Side-chain changes in a minibinder against histidyl-tRNA synthetase

The target was histidyl-tRNA synthetase from Thermomonosporaceae, possibly a single domain of the enzyme. Its site combined aromatic loop residues, an acidic strand residue and a largely hydrophobic patch of helix.

Target sequence: MSLVNGDQSADELHGPEKEPYVFLERLAMELNSQQRMRARTERTAGGAWVRVVNPKTGWFSERVKCYPDPLSGNVLCFWWEWGSKIGTADDVPGSAAVIARVLDPEPELSTGTVKTGDA

Starting 64-residue binder: MSKEEIIKEAKKIARELVKKGKVDELESLLKKTLKKLGKDNDIETPAELFKFFVNLAEEYLKNN

A model of the two together, with the target as the first chain:
């Protein structure tokens, strides 16, 4: 029992420093500020996530989760619901850019012009 | 089997769903396809699939 007193473990009771939903709230704010996506943080007893929809379509929405990446030293990351990593949680602008690229891949998609729609 | 085959099959099925007026199944098909492709670092594949599925859904809405 002499090893317990060496680490001041009582200090950890007052300060959970890494809360995934704090990062999720920052992500939702960033997505909404860019005005390309509509985002909302949702909380349940089982966890929290950001629900994102491209307002141009309105019916393809995705949920983004935040949890550690065990392959990267448990760094908190944002994740697609299908399991792919989006980016590190401390790089909120970078993660928001990836989300927008996937959900709104061409900002000027209003026509089925020459480019990609027919080939 | 391969990722290319998974994508090609998903696009084929998506077109058939739209022809049959079953656009409400497109989101489910997209999510299943992304899950089959699995975890990777590739941003372009999900972006291409979303663009393809969105265009199909919008084409249907324009006709209905």

The binder's second and third helices lay against target W59, F60 and W82, and the third also reached target V98, R101, V102, L103 and P105. All structures and binding effects described here were inferred by computation, not observed in experiments. Each variant was made from, and compared with, the best design so far, called the baseline.

1. K51→L + N55→I altered the third helix, where K51 rested on target P105 and N55 had no consistent partner. The variant scored far below the baseline and could not be placed reliably on the target. Losing two polar side chains may have been costly, but neither change was tested alone.

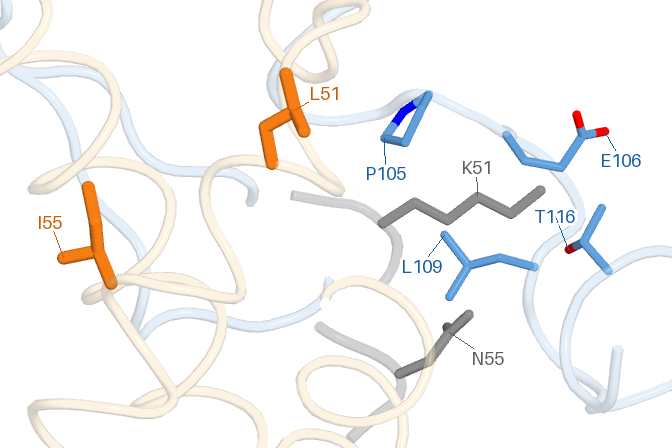
K51→L + N55→I overlaid on the baseline pose near target P105 and E106, with old side chains gray, new ones orange and target residues blue. Only one of the repeated predictions is pictured each time, with dashes for its possible hydrogen bonds; a bond that most other predictions lack is treated as absent in the text.

2. In the second helix, L34→F + K35→R replaced a leucine packed against target W82 and a lysine that grazed it. The pair was predicted to be strongly deleterious. No dependable binding arrangement emerged, so crowding by the larger phenylalanine was only a possible explanation.

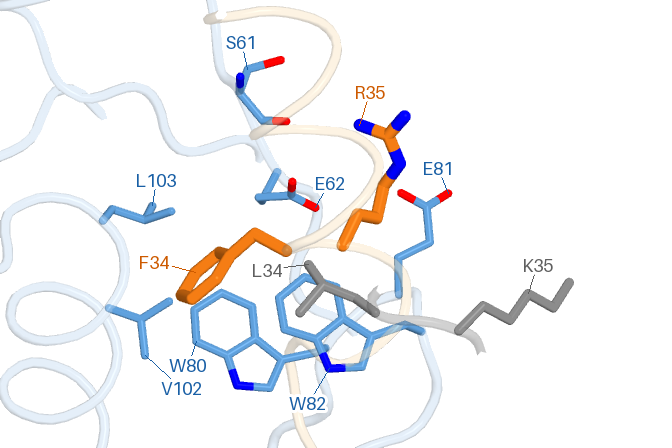
L34→F + K35→R overlaid on the baseline pose near target E62, E81 and W82.

3. V54→N put an amide in place of a third-helix valine that touched target T57 and F60. This variant scored above the baseline and replaced it. Asparagine kept both contacts, and its polar end probably suited the threonine's hydroxyl group better.

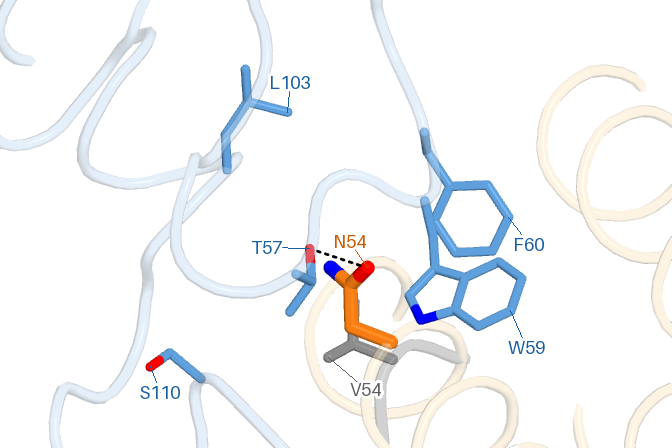
V54→N beside target T57, W59 and F60.

4. K31→R + L56→P changed a second-helix lysine that formed salt bridges with target E62 and E81, and a third-helix leucine with no steady target contact. Predicted binding was much weaker. The binder shifted, R31 held neither bridge, and contacts with target W59 and V102 were lost. Proline, which lacks a backbone amide hydrogen, may have distorted the helix, although arginine could also have contributed.

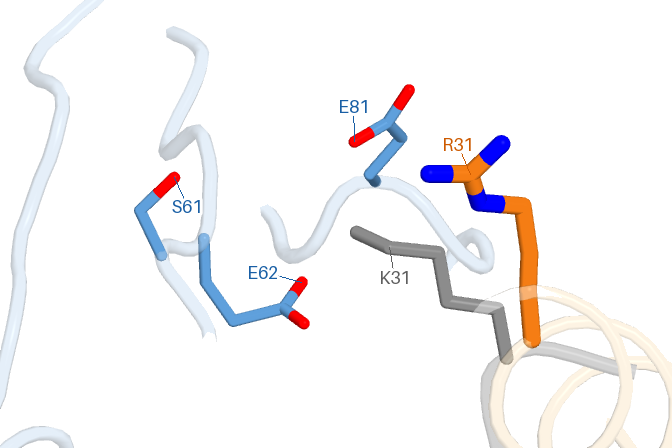
K31→R beside target S61, E62 and E81.

5. Late in the third helix, L61→H replaced a leucine lying against target W59. The change was predicted to be neutral and was not kept. Histidine still met the tryptophan, although binder V23 no longer did, suggesting some tolerance at this edge of the interface.

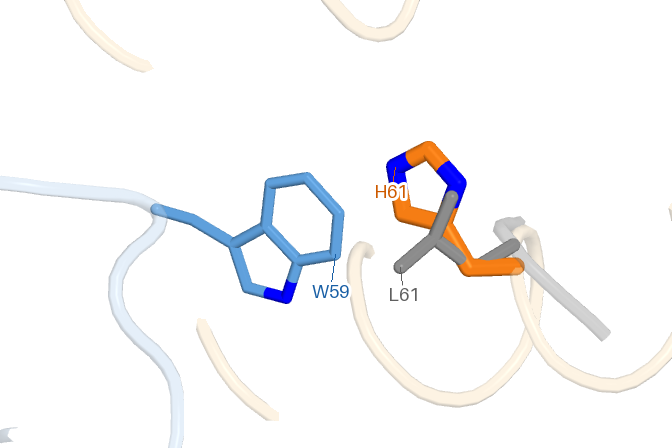
L61→H beside target W59.

6. K51→I + E59→T removed two charges from the third helix. In the baseline, K51 lay against target E106, while E59 had no regular partner. The variant scored far lower. I51 touched target P105 instead, T59 remained unengaged, and binder P46 lost target V102. As in variant 1, a hydrophobic residue may have been a poor substitute for lysine near an acidic side chain, though the change was again paired.

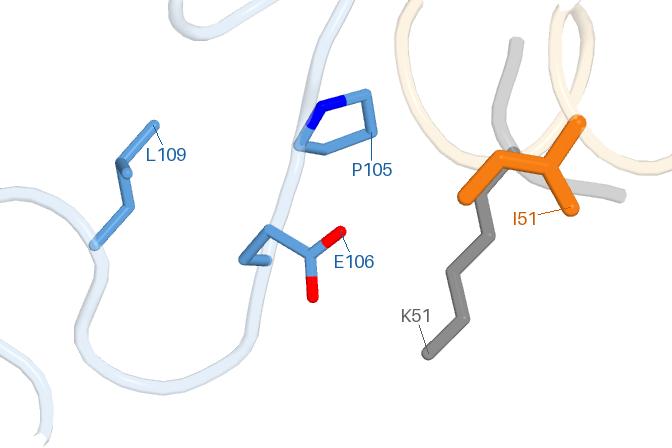
K51→I beside target P105, E106 and L109.

7. L34→M + N55→D changed the leucine on target W82 and an asparagine that brushed target S110. The variant was predicted to bind more weakly. Methionine retained the tryptophan contact and aspartate had no lasting partner, which did not reveal which change was responsible.

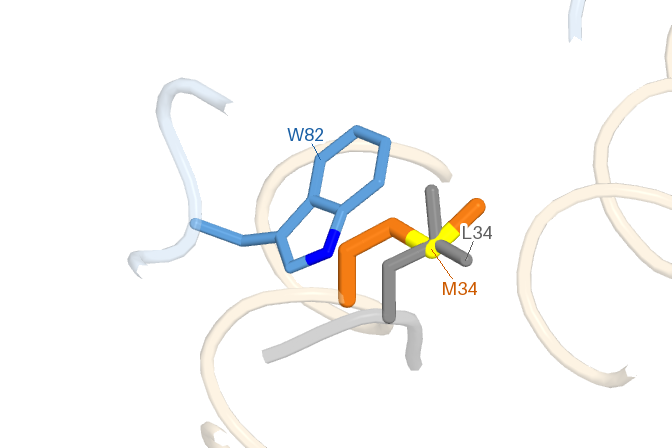
L34→M beside target W82.

8. Early in the third helix, I43→W enlarged a residue packed against target V98 and R101. This scored below the baseline. Tryptophan kept only the R101 contact, so its broad, flat ring probably fitted the target helix less well than branched isoleucine.

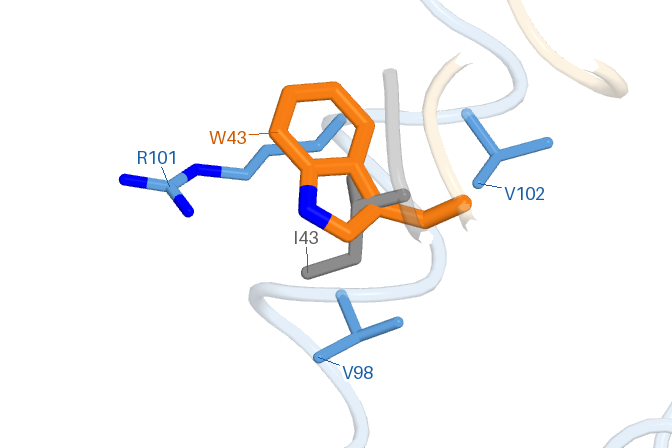
I43→W beside target V98, R101 and V102.

9. N54→Y + E58→K replaced the asparagine on target T57 and F60 and a third-helix glutamate touching target T111. Together they were predicted to be deleterious. Tyrosine kept both partners and added target P105, whereas K58 made no steady contact. Target F60 gained binder F50 but lost binder L26. Either the added bulk or the charge reversal could have outweighed the new packing.

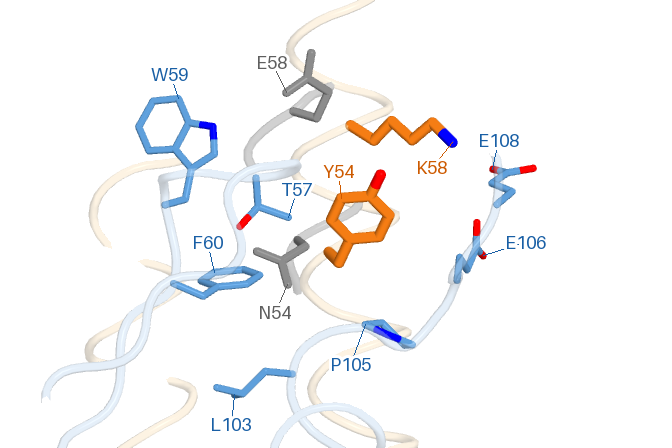
N54→Y + E58→K near target T57, W59, F60 and P105.

10. L34→V shortened the side chain resting on target W82. Weaker binding was predicted. Valine still reached the ring, while target V102 exchanged binder P46 for I43. A shorter, β-branched residue may have matched the tryptophan less closely or suited the helix less well.

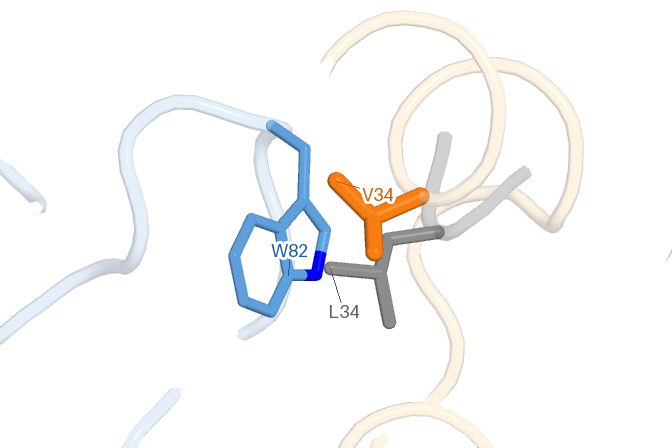
L34→V beside target W82.

11. P46→I + N54→I changed a third-helix proline on target W82 and V102, along with the asparagine on target T57 and F60. The variant scored below the baseline. Both isoleucines kept those partners, and binder K39 gained a backbone hydrogen bond to target S84. The contacts did not explain the decline, though it was consistent with the preference for asparagine over valine in variant 3.

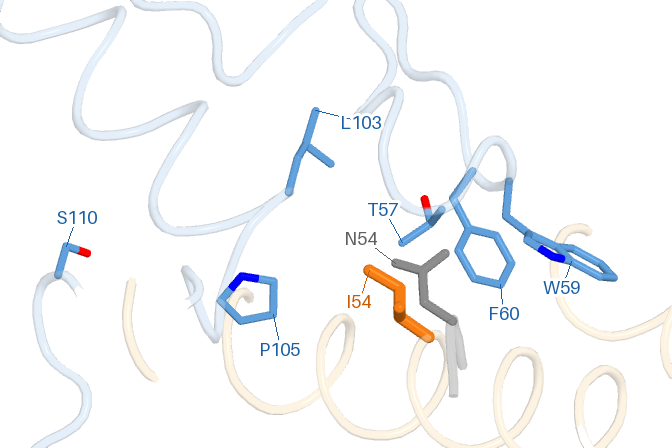
N54→I near target T57, W59 and F60.

12. N55→D + L61→V altered residues that lightly touched target S110 and packed against target W59, respectively. The variant scored about level with the baseline, which was retained. D55 had no stable partner, and valine preserved the tryptophan contact, again suggesting that position 61 was permissive.

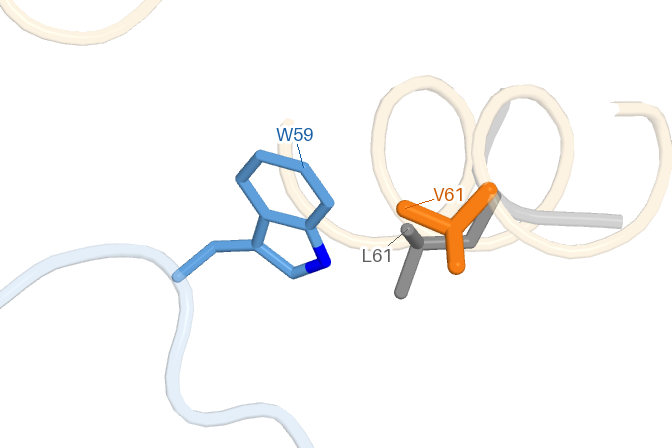
L61→V beside target W59.

13. N41→V + F50→H changed a loop residue that grazed target K85 and a third-helix phenylalanine set among target E62, W82, V102 and L103. The pair was predicted to be beneficial and entered the baseline. V41 only brushed target W82 and S84, while H50 packed against target E62 and L103 and hydrogen-bonded to E62. Binder K31 lost its bridge to target E81 but bonded to the backbone of target S61. Binder K39 gained a backbone hydrogen bond to target S84, and binder I43 reached target V102. Giving the glutamate a polar partner plausibly helped, but the two changes were never separated.

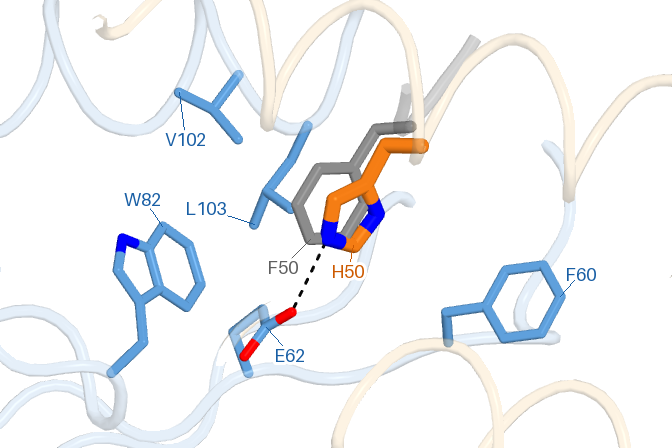
F50→H among target F60, E62, W82, V102 and L103.

14. In the loop between the two helices, G38→V added a side chain where glycine had skimmed target W82 and S84. The variant was predicted to bind far more weakly. Valine packed against target W82 and G83 and made a backbone hydrogen bond to S84. However, binder K39 lost its hold on target G83 and S84, and binder N54 lost a hydrogen bond to target T57. Glycine probably allowed a loop shape that valine could not easily adopt.

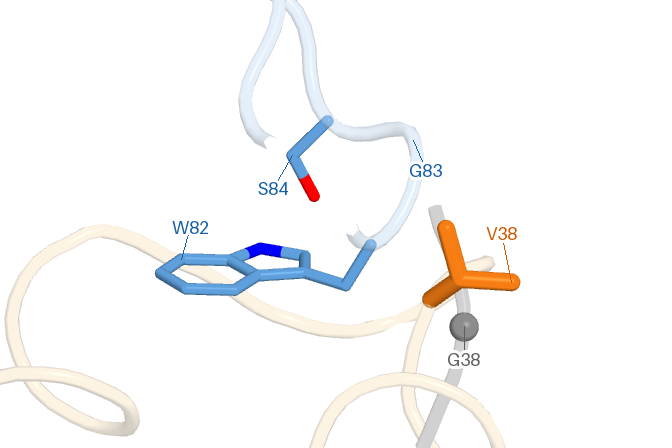
G38→V beside target W82, G83 and S84.

15. L34→M, this time alone, replaced the leucine against target W82. It scored below the baseline, although methionine maintained the contact. Taken with the valine and phenylalanine variants, this suggested that leucine's shape mattered beyond its hydrophobicity.

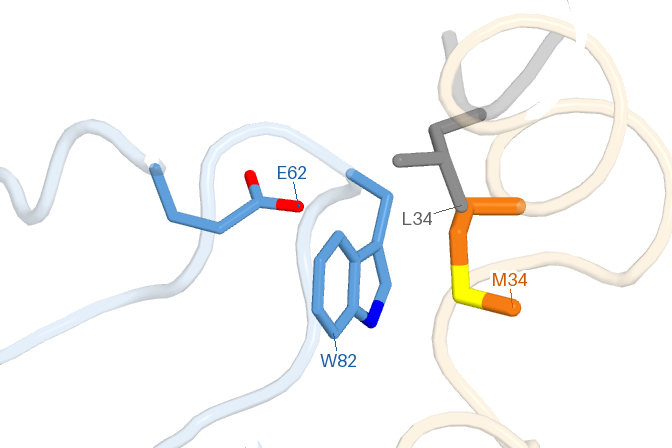
L34→M near target E62 and W82.

16. A57→R + E58→M changed third-helix neighbors, an alanine on target W59 and a glutamate just touching target T57. The variant was predicted to bind more tightly and became the baseline. R57 lay against target W59 and F60, and M58 also met W59, while binder V23 and K51 lost their contacts with target W59 and P105, respectively. The long side chains probably covered the aromatic loop more fully, though their separate contributions were unknown.

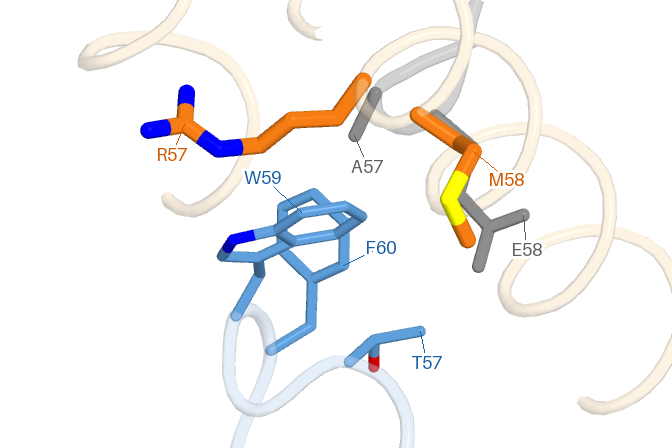
A57→R + E58→M beside target T57, W59 and F60.

The best design was variant 16, which carried N41→V + F50→H + V54→N + A57→R + E58→M. It scored far above the starting binder, and its interface was predicted with confidence.

Final sequence: MSKEEIIKEAKKIARELVKKGKVDELESLLKKTLKKLGKDVDIETPAELHKFFNNLRMEYLKNN

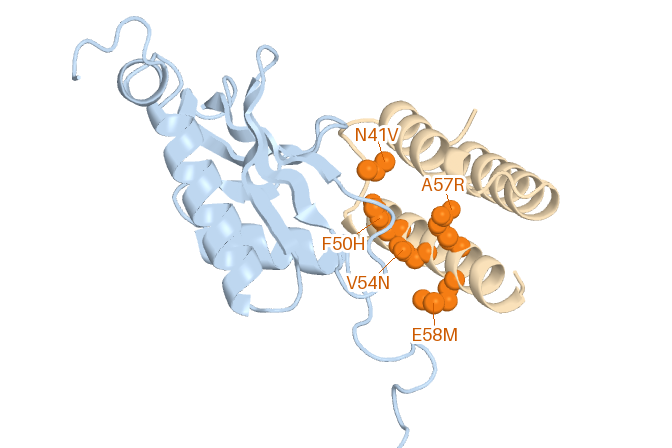
The final complex, with the target pale blue, the binder pale orange and side chains that differ from the start as orange spheres.

Overall, the predictions favored broad coverage of the target's aromatic residues. Binder L26, E27, L30 and F53 met target F60, while binder R57, M58 and L61 covered target W59, with position 61 accepting alternatives. Shape appeared more important elsewhere: leucine was preferred at binder position 34 against target W82, and isoleucine at 43 against the target helix, with binder P46 spanning both patches.

Around this packing, the favored design matched polar groups. Binder N54 hydrogen-bonded to target T57, binder H50 and K31 engaged target E62, and binder E44 and K51 formed salt bridges with target R101 and E106, respectively. Glycine at 38 appeared to let the binder loop bond to target S84. The predictions argued against valine at 38, tryptophan at 43 and the replacements tried for L34. Less certainly, because the changes came in pairs, they also disfavored hydrophobic residues at 51 and proline in the middle of the third helix.